Reworking a nanobody's contact surface against NosL

The target is the nitrous oxide reductase accessory protein NosL from Campylobacterota, and the binder is a nanobody.

Target sequence: MKKTILSLLLCSGIGIAGTSFNTKVLLLDQNASDPVYQLPLKKYEKWLCEAELKNKKKVQFVSVKAMMQAYQHQEYFIKHHLLPTGIKTMYVQDFISGQRVDATKAVYVFGSRVNGPHGDDLIPFVSEENAKLFMMKHGGTKILPFSKLSKGLIRYLDM

Starting nanobody, with both chains numbered sequentially as shown: QVQLQESGGGLVQAGGSLRLSCAASGTVFSNYNMGWYRQAPGKERELVASINASGFIRYADSVKGRFTISRDNAKNTVYLQMNSLKPEDTAVYYCAVFLFELDRGDKPTVYWGQGTQVTVSS

Every structure and every effect on binding described here was computed, not measured in a laboratory.

The first round tested S54V in CDR2. In the starting design, the side chain of the binder's S54 hydrogen-bonded to the backbone of the target's R113. Put simply, S54V was predicted to make this binder stick to the target much less tightly, so the starting design remained the current lead. V54 packed against the target's R113 and N115, but the binder's N33 and N52 both lost their hydrogen bonds to the target's D120. Valine is bulkier than serine, and that extra size may have disturbed these neighbors.

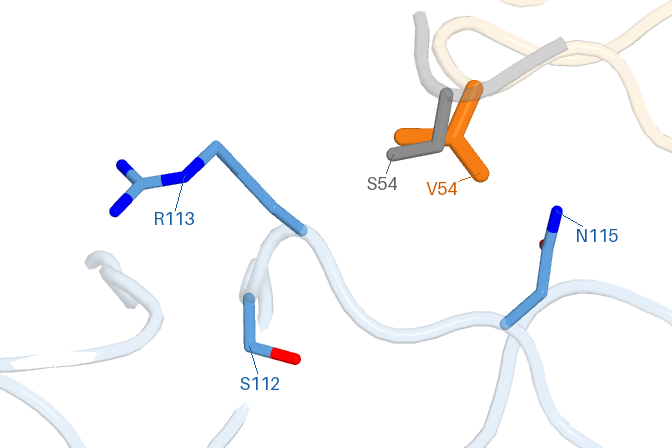
Close-up of S54V near the target's S112, R113 and N115, with the old side chain in gray, the new one in orange and the target's residues in blue. Here and below, any dashes link polar atoms that lie close in one sampled model; the discussion ignores those that don't recur across predictions.

The second round turned to CDR3 with F98L. The binder's F98 had been packing against the target's M159. F98L was predicted to make binding stronger, and L98 was carried forward in a new lead. The leucine packed against the same methionine, so the contacts alone don't explain the gain. All they show is that an aromatic ring wasn't needed to keep this one.

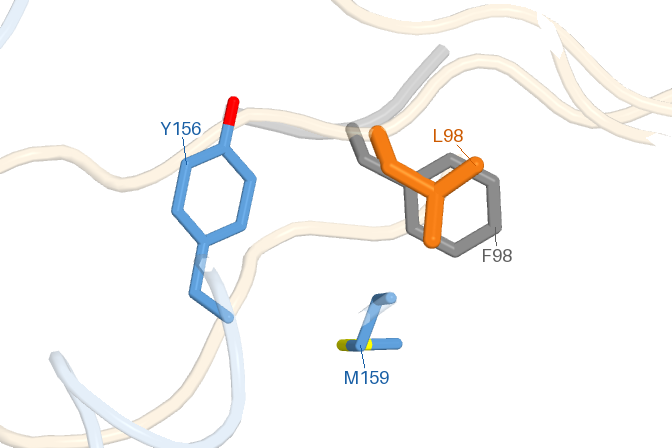
Close-up of F98L beside the target's Y156 and M159.

Next came L102F, also in CDR3. The binder's L102 sat against the target's F110, K142 and L144, a largely greasy patch. All told, the L102F variant was predicted to bind the target more strongly, and F102 joined L98 in the current lead. The new side chain kept all three contacts and added the target's L153. A likely reason is size: phenylalanine offers a larger hydrophobic surface than leucine, and here it had nonpolar neighbors to cover.

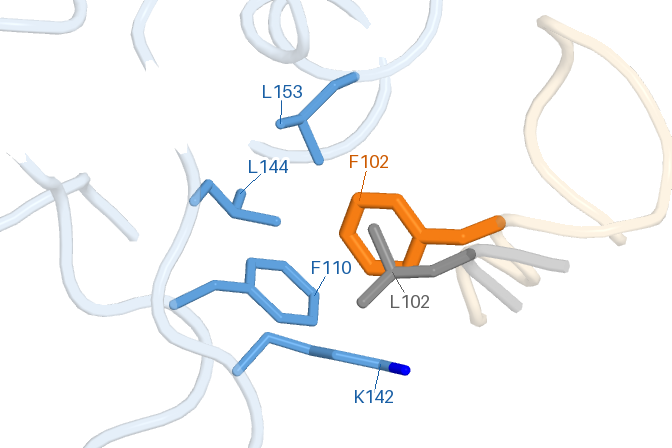
Close-up of L102F among the target's F110, K142, L144 and L153.

The fourth round made four substitutions at once: N33K + N52S + F56N + P108L. Before the change, the binder's N33 hydrogen-bonded to the target's D120, and N52 did so to the target's N115 and D120. F56 packed against the target's N115, H118 and G119, while P108 packed against its R155, Y156 and M159.

The N33K + N52S + F56N + P108L change seems to help, according to the prediction, and all four substitutions were carried forward. K33 formed a salt bridge with the target's D120 and hydrogen-bonded to the backbone of its Y156, L157 and M159. N56 hydrogen-bonded to the target's D120 and to the backbone of its S112. S52 was left with only a slight contact to D120, and L108 kept R155 and Y156 but not M159. Elsewhere, the binder's S50 gained a hydrogen bond to the backbone of M159, while D106 lost its bonds to the target's S150 and G152. Pairing a positive lysine with a negative aspartate may have contributed, but this round can't say which substitution mattered most.

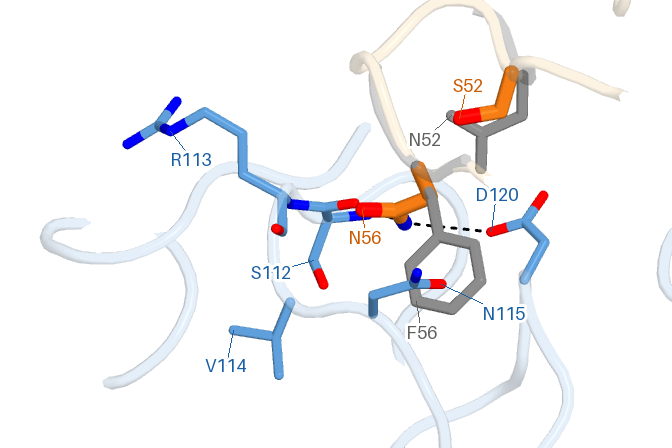
Close-up of F56N and N52S near the target's S112, R113, V114, N115 and D120, with the old binder laid onto the new pose.

Position 54 came up again with S54A. In the current lead, the binder's S54 hydrogen-bonded to the backbone of the target's S112 and packed against its R113. Put simply, S54A was predicted to make this binder stick to the target about as before, and S54 stayed in the lead. A54 still packed against R113 but lost the hydrogen bond, as it must, since alanine's side chain has no polar group. That bond probably adds little here.

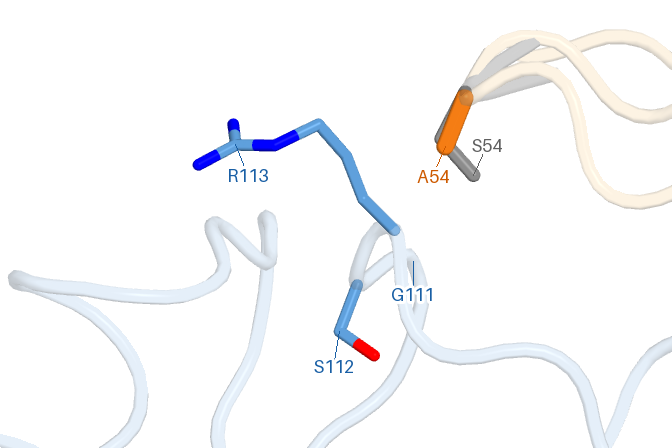
Close-up of S54A near the target's G111, S112 and R113.

L98V then trimmed the side chain at position 98, where the binder's L98 packed against the target's Y156 and M159. L98V was predicted to make binding no different, or nearly so, and the lead kept L98. Valine held both contacts. In the model, the binder's K33 also packed against the target's L157, and R58 formed a salt bridge with its D158, yet neither addition came with a clear gain. A slightly smaller hydrophobic side chain seems to do the same job.

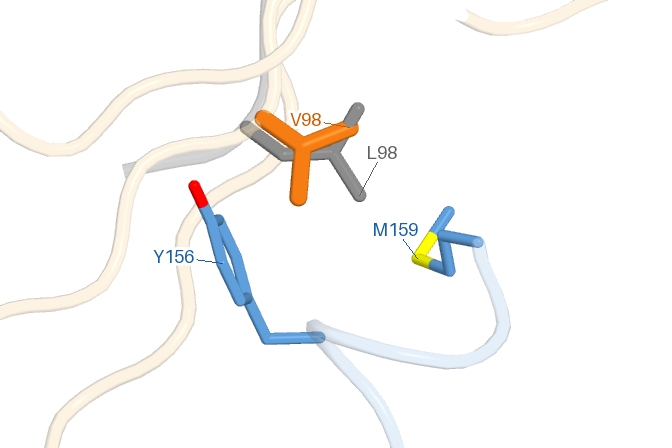
Close-up of L98V beside the target's Y156 and M159.

D103E lengthened an acidic side chain in CDR3. The binder's D103 had no steady contact with the target. All told, the D103E variant was predicted to bind the target about equally well, and D103 was retained. E103 made only a glancing contact with the target's K142. Glutamate keeps the negative charge and reaches a little farther, but that reach apparently found nothing substantial to hold.

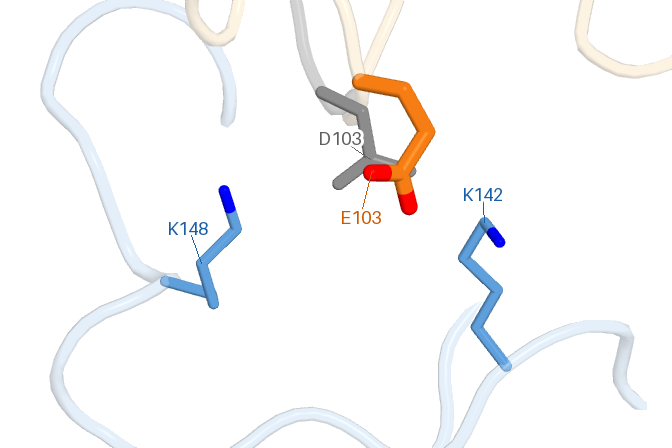
Close-up of D103E near the target's K142 and K148.

R58Q replaced a long, positively charged side chain in CDR2 with a shorter, neutral one. The binder's R58 hydrogen-bonded to the backbone of the target's H118 and D158 and packed against H118 and G119, although it also sat close to K65, another positive charge. The R58Q change seems to hurt, by the model's estimate, so R58 stayed. Q58 hydrogen-bonded to K65 and to the backbone of D158 and M159, but it lost its contacts with H118. Easing the repulsion with K65 evidently didn't make up for what was lost, perhaps because glutamine is shorter and carries no charge.

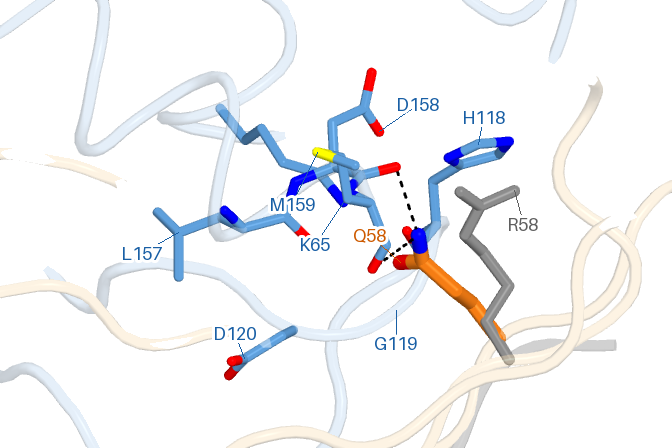
Close-up of R58Q near the target's K65, H118, G119, D120, L157, D158 and M159.

The next round combined S50G + N56D + L99P + F100V. In the lead, the binder's S50 hydrogen-bonded to the backbone of the target's M159. N56 hydrogen-bonded to the target's D120 and the backbone of its S112, and packed against N115 and D120. L99 made only slight contact with Y156, while F100 packed against G152, L153 and Y156.

Put simply, S50G + N56D + L99P + F100V was predicted to make this binder stick to the target much less tightly, and none of it was kept. The model couldn't place this variant on the target with confidence, so there are no new contacts to interpret. Putting a negative aspartate near the target's D120 could be one problem, but the round doesn't separate the four changes.

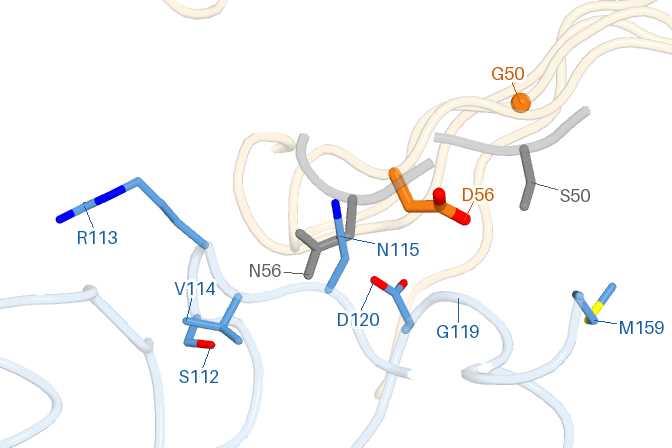
Close-up of N56D and S50G near the target's S112, R113, V114, N115, G119, D120 and M159.

D106N tested a charge in CDR3. The binder's D106 formed a salt bridge with the target's K148. D106N was predicted to make binding no different, within a small margin, and D106 stayed in the lead. The neutral asparagine made only faint contact with the target's K148 and S150. The salt bridge therefore seems to contribute little to the predicted binding.

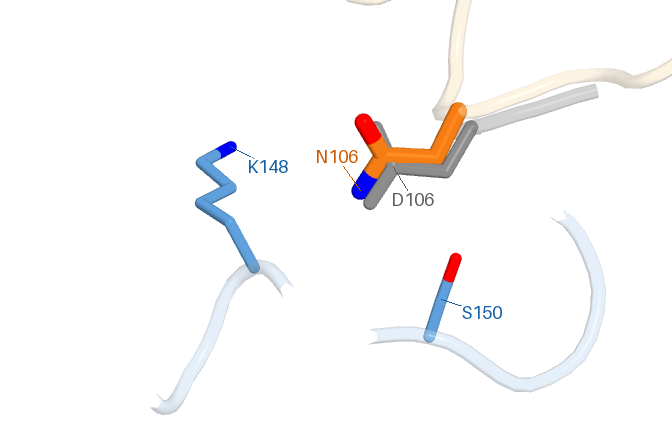
Close-up of D106N near the target's K148 and S150.

Another combination followed: S50R + R58Y + L98W + D106S. At these positions the lead had S50's hydrogen bond to the backbone of the target's M159, R58's contacts around H118, G119 and D158, L98's packing against Y156 and M159, and D106's salt bridge with K148.

All told, the S50R + R58Y + L98W + D106S variant was predicted to bind the target far more weakly, and the lead was unchanged. R50 and W98 both packed against M159, but W98 lost Y156, and neither Y58 nor S106 kept a steady contact. The binder's S52 and S54 gained hydrogen bonds to the target's D120, which clearly didn't compensate. Two much larger side chains near M159 may have crowded the site, though the four effects can't be separated.

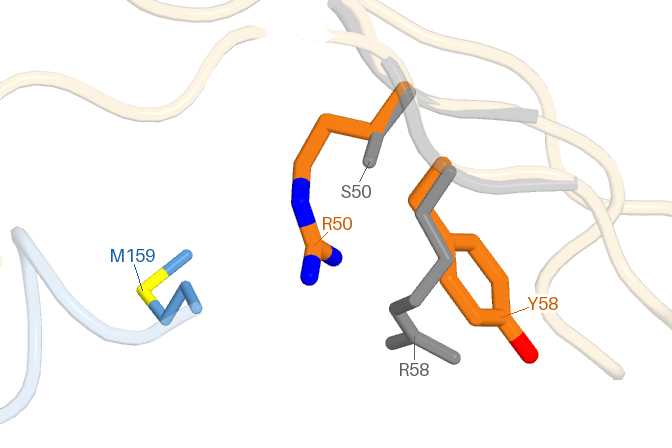
Close-up of R58Y and S50R beside the target's M159, with the old binder laid onto the new pose.

F102G removed the side chain at position 102 altogether. The binder's F102 had been packing against the target's F110, K142, L144 and L153. The F102G change seems to hurt, and the predicted loss was large, so F102 stayed. G102 had no steady contact with the target, and the binder's D106 lost its salt bridge with K148. Glycine has no side chain to cover this hydrophobic patch, which is the likely reason.

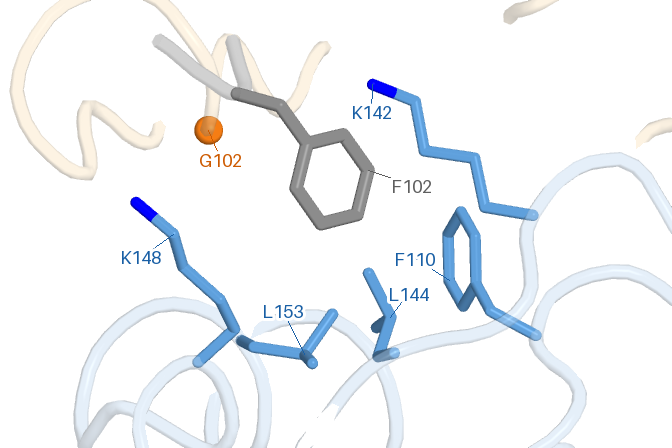
Close-up of F102G among the target's F110, K142, L144, K148 and L153.

K33G + S50K + N56Q + L108R came next. In the lead, the binder's K33 formed a salt bridge with the target's D120 and hydrogen-bonded to the backbone of Y156, L157 and M159. S50 hydrogen-bonded to the backbone of M159, N56 engaged S112, N115 and D120, and L108 packed against R155 and Y156.

Put simply, K33G + S50K + N56Q + L108R was predicted to make this binder stick to the target much less tightly, and the lead stood. G33 only grazed Y156, and Q56 lost its bonds to S112 and D120, though it gained one to the backbone of G119. K50 kept its bond to M159 and packed against it. R108 still packed against Y156 but sat close to R155, where like charges should repel. That and the lost K33 salt bridge are plausible causes, but neither was tested alone.

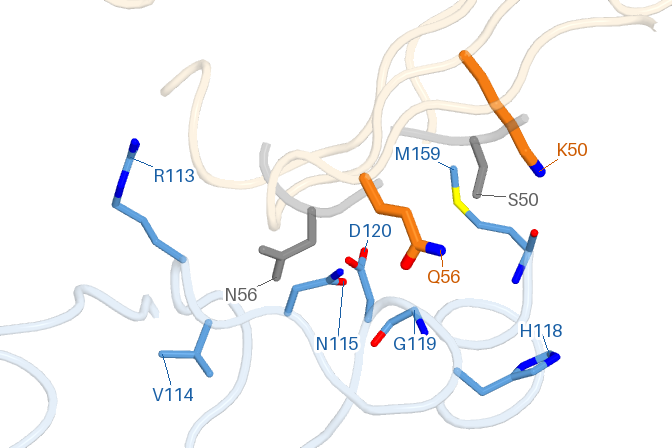
Close-up of N56Q and S50K near the target's R113, V114, N115, H118, G119, D120 and M159.

Y32I swapped an aromatic side chain in CDR1 for an aliphatic one. The binder's Y32 made only slight contact with the target's Y156. Y32I was predicted to make binding essentially no different, and Y32 was kept. I32 touched Y156 just as lightly, so the position probably has little direct influence.

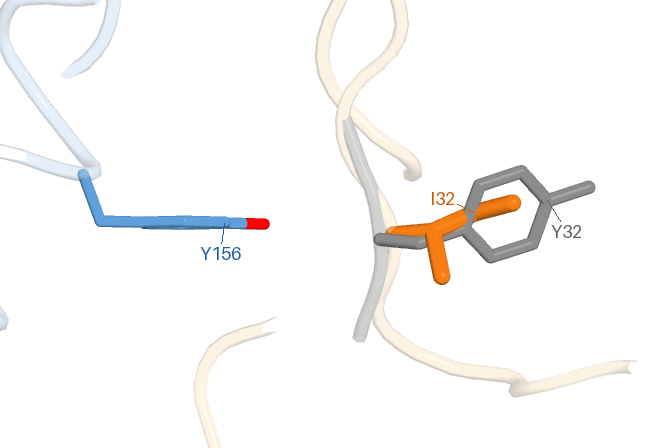
Close-up of Y32I beside the target's Y156.

L99I exchanged one aliphatic side chain for another in CDR3, where the binder's L99 also touched the target's Y156 only lightly. All told, the L99I variant was predicted to bind the target about equally well, and L99 remained. The faint contact persisted, as might be expected from two side chains of the same size and similar character.

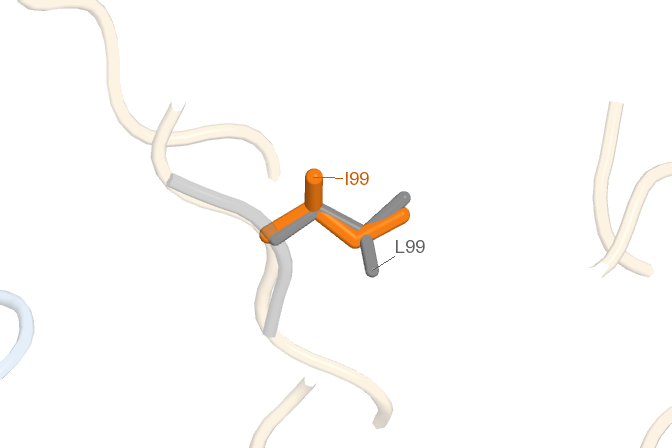
Close-up of L99I, with no target residue close enough to be drawn.

Y32L returned to position 32, where the binder's Y32 still made its slight contact with the target's Y156. The Y32L change seems to do nothing much, on the model's reckoning, and Y32 stayed in place. L32 touched Y156 as lightly as before. The binder's K33 lost its salt bridge with the target's D120 in this model, yet the predicted binding hardly moved, a caution against giving that one contact too much credit.

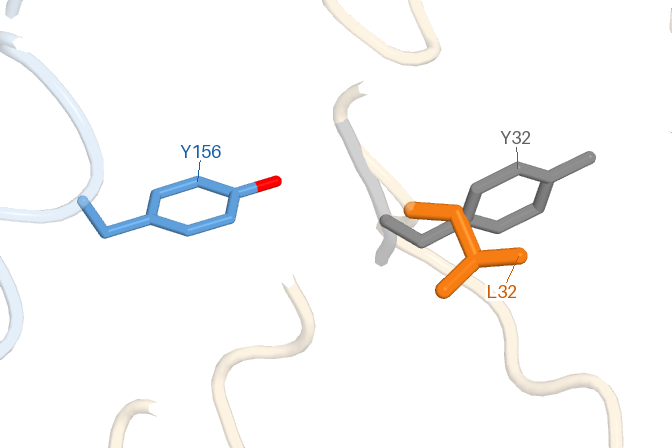
Close-up of Y32L beside the target's Y156.

The best design overall was the one reached in the fourth round, carrying F98L + L102F + N33K + N52S + F56N + P108L. It was predicted to bind far more strongly than the starting nanobody, and its interface was modeled with confidence.

Best design: QVQLQESGGGLVQAGGSLRLSCAASGTVFSNYKMGWYRQAPGKERELVASISASGNIRYADSVKGRFTISRDNAKNTVYLQMNSLKPEDTAVYYCAVLLFEFDRGDKLTVYWGQGTQVTVSS

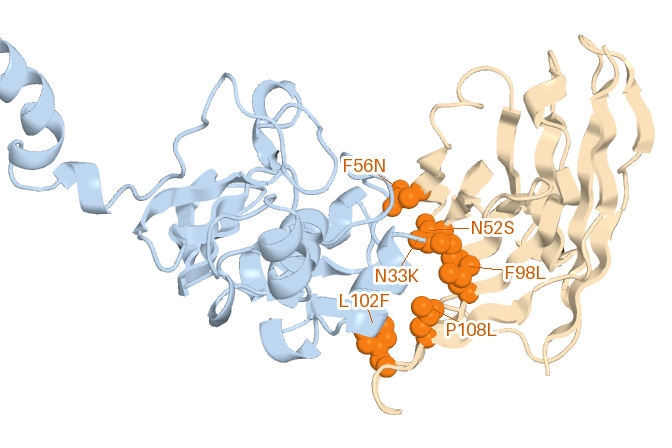
The whole final complex, with the target in pale blue, the binder in pale orange and the side chains that differ from the start shown as orange spheres.

What does this target want from a binder? The clearest answer is at position 102. The predictions favor a large aromatic side chain there, against the target's F110, K142, L144 and L153: phenylalanine beat leucine, and glycine was far worse. At position 98, beside Y156 and M159, they favor a mid-sized aliphatic side chain. Leucine beat phenylalanine and valine matched it, while tryptophan appeared only in a combination that failed.

Position 58 favors arginine, even with the target's K65 nearby. Glutamine was worse on its own, and tyrosine was part of a poor combination. Position 54 should stay small: alanine matched serine, whereas valine was far worse when tried in the starting design.

The advice is less certain where changes came together. Lysine at 33, asparagine at 56 and leucine at 108 arrived in a successful group, and replacing them coincided with large predicted losses, but always alongside other changes. Serine at 50 and phenylalanine at 100 are also sensible to keep, since they were replaced only in groups that did badly. Near the target's R155, another positive charge looks risky.

Positions 32, 99, 103 and 106 tolerated the single substitutions tried, including the loss of a salt bridge at 106. Overall, the predictions favor filling the hydrophobic patch first, keeping side chains small where space seems tight, and not counting on any single polar contact to carry the binding.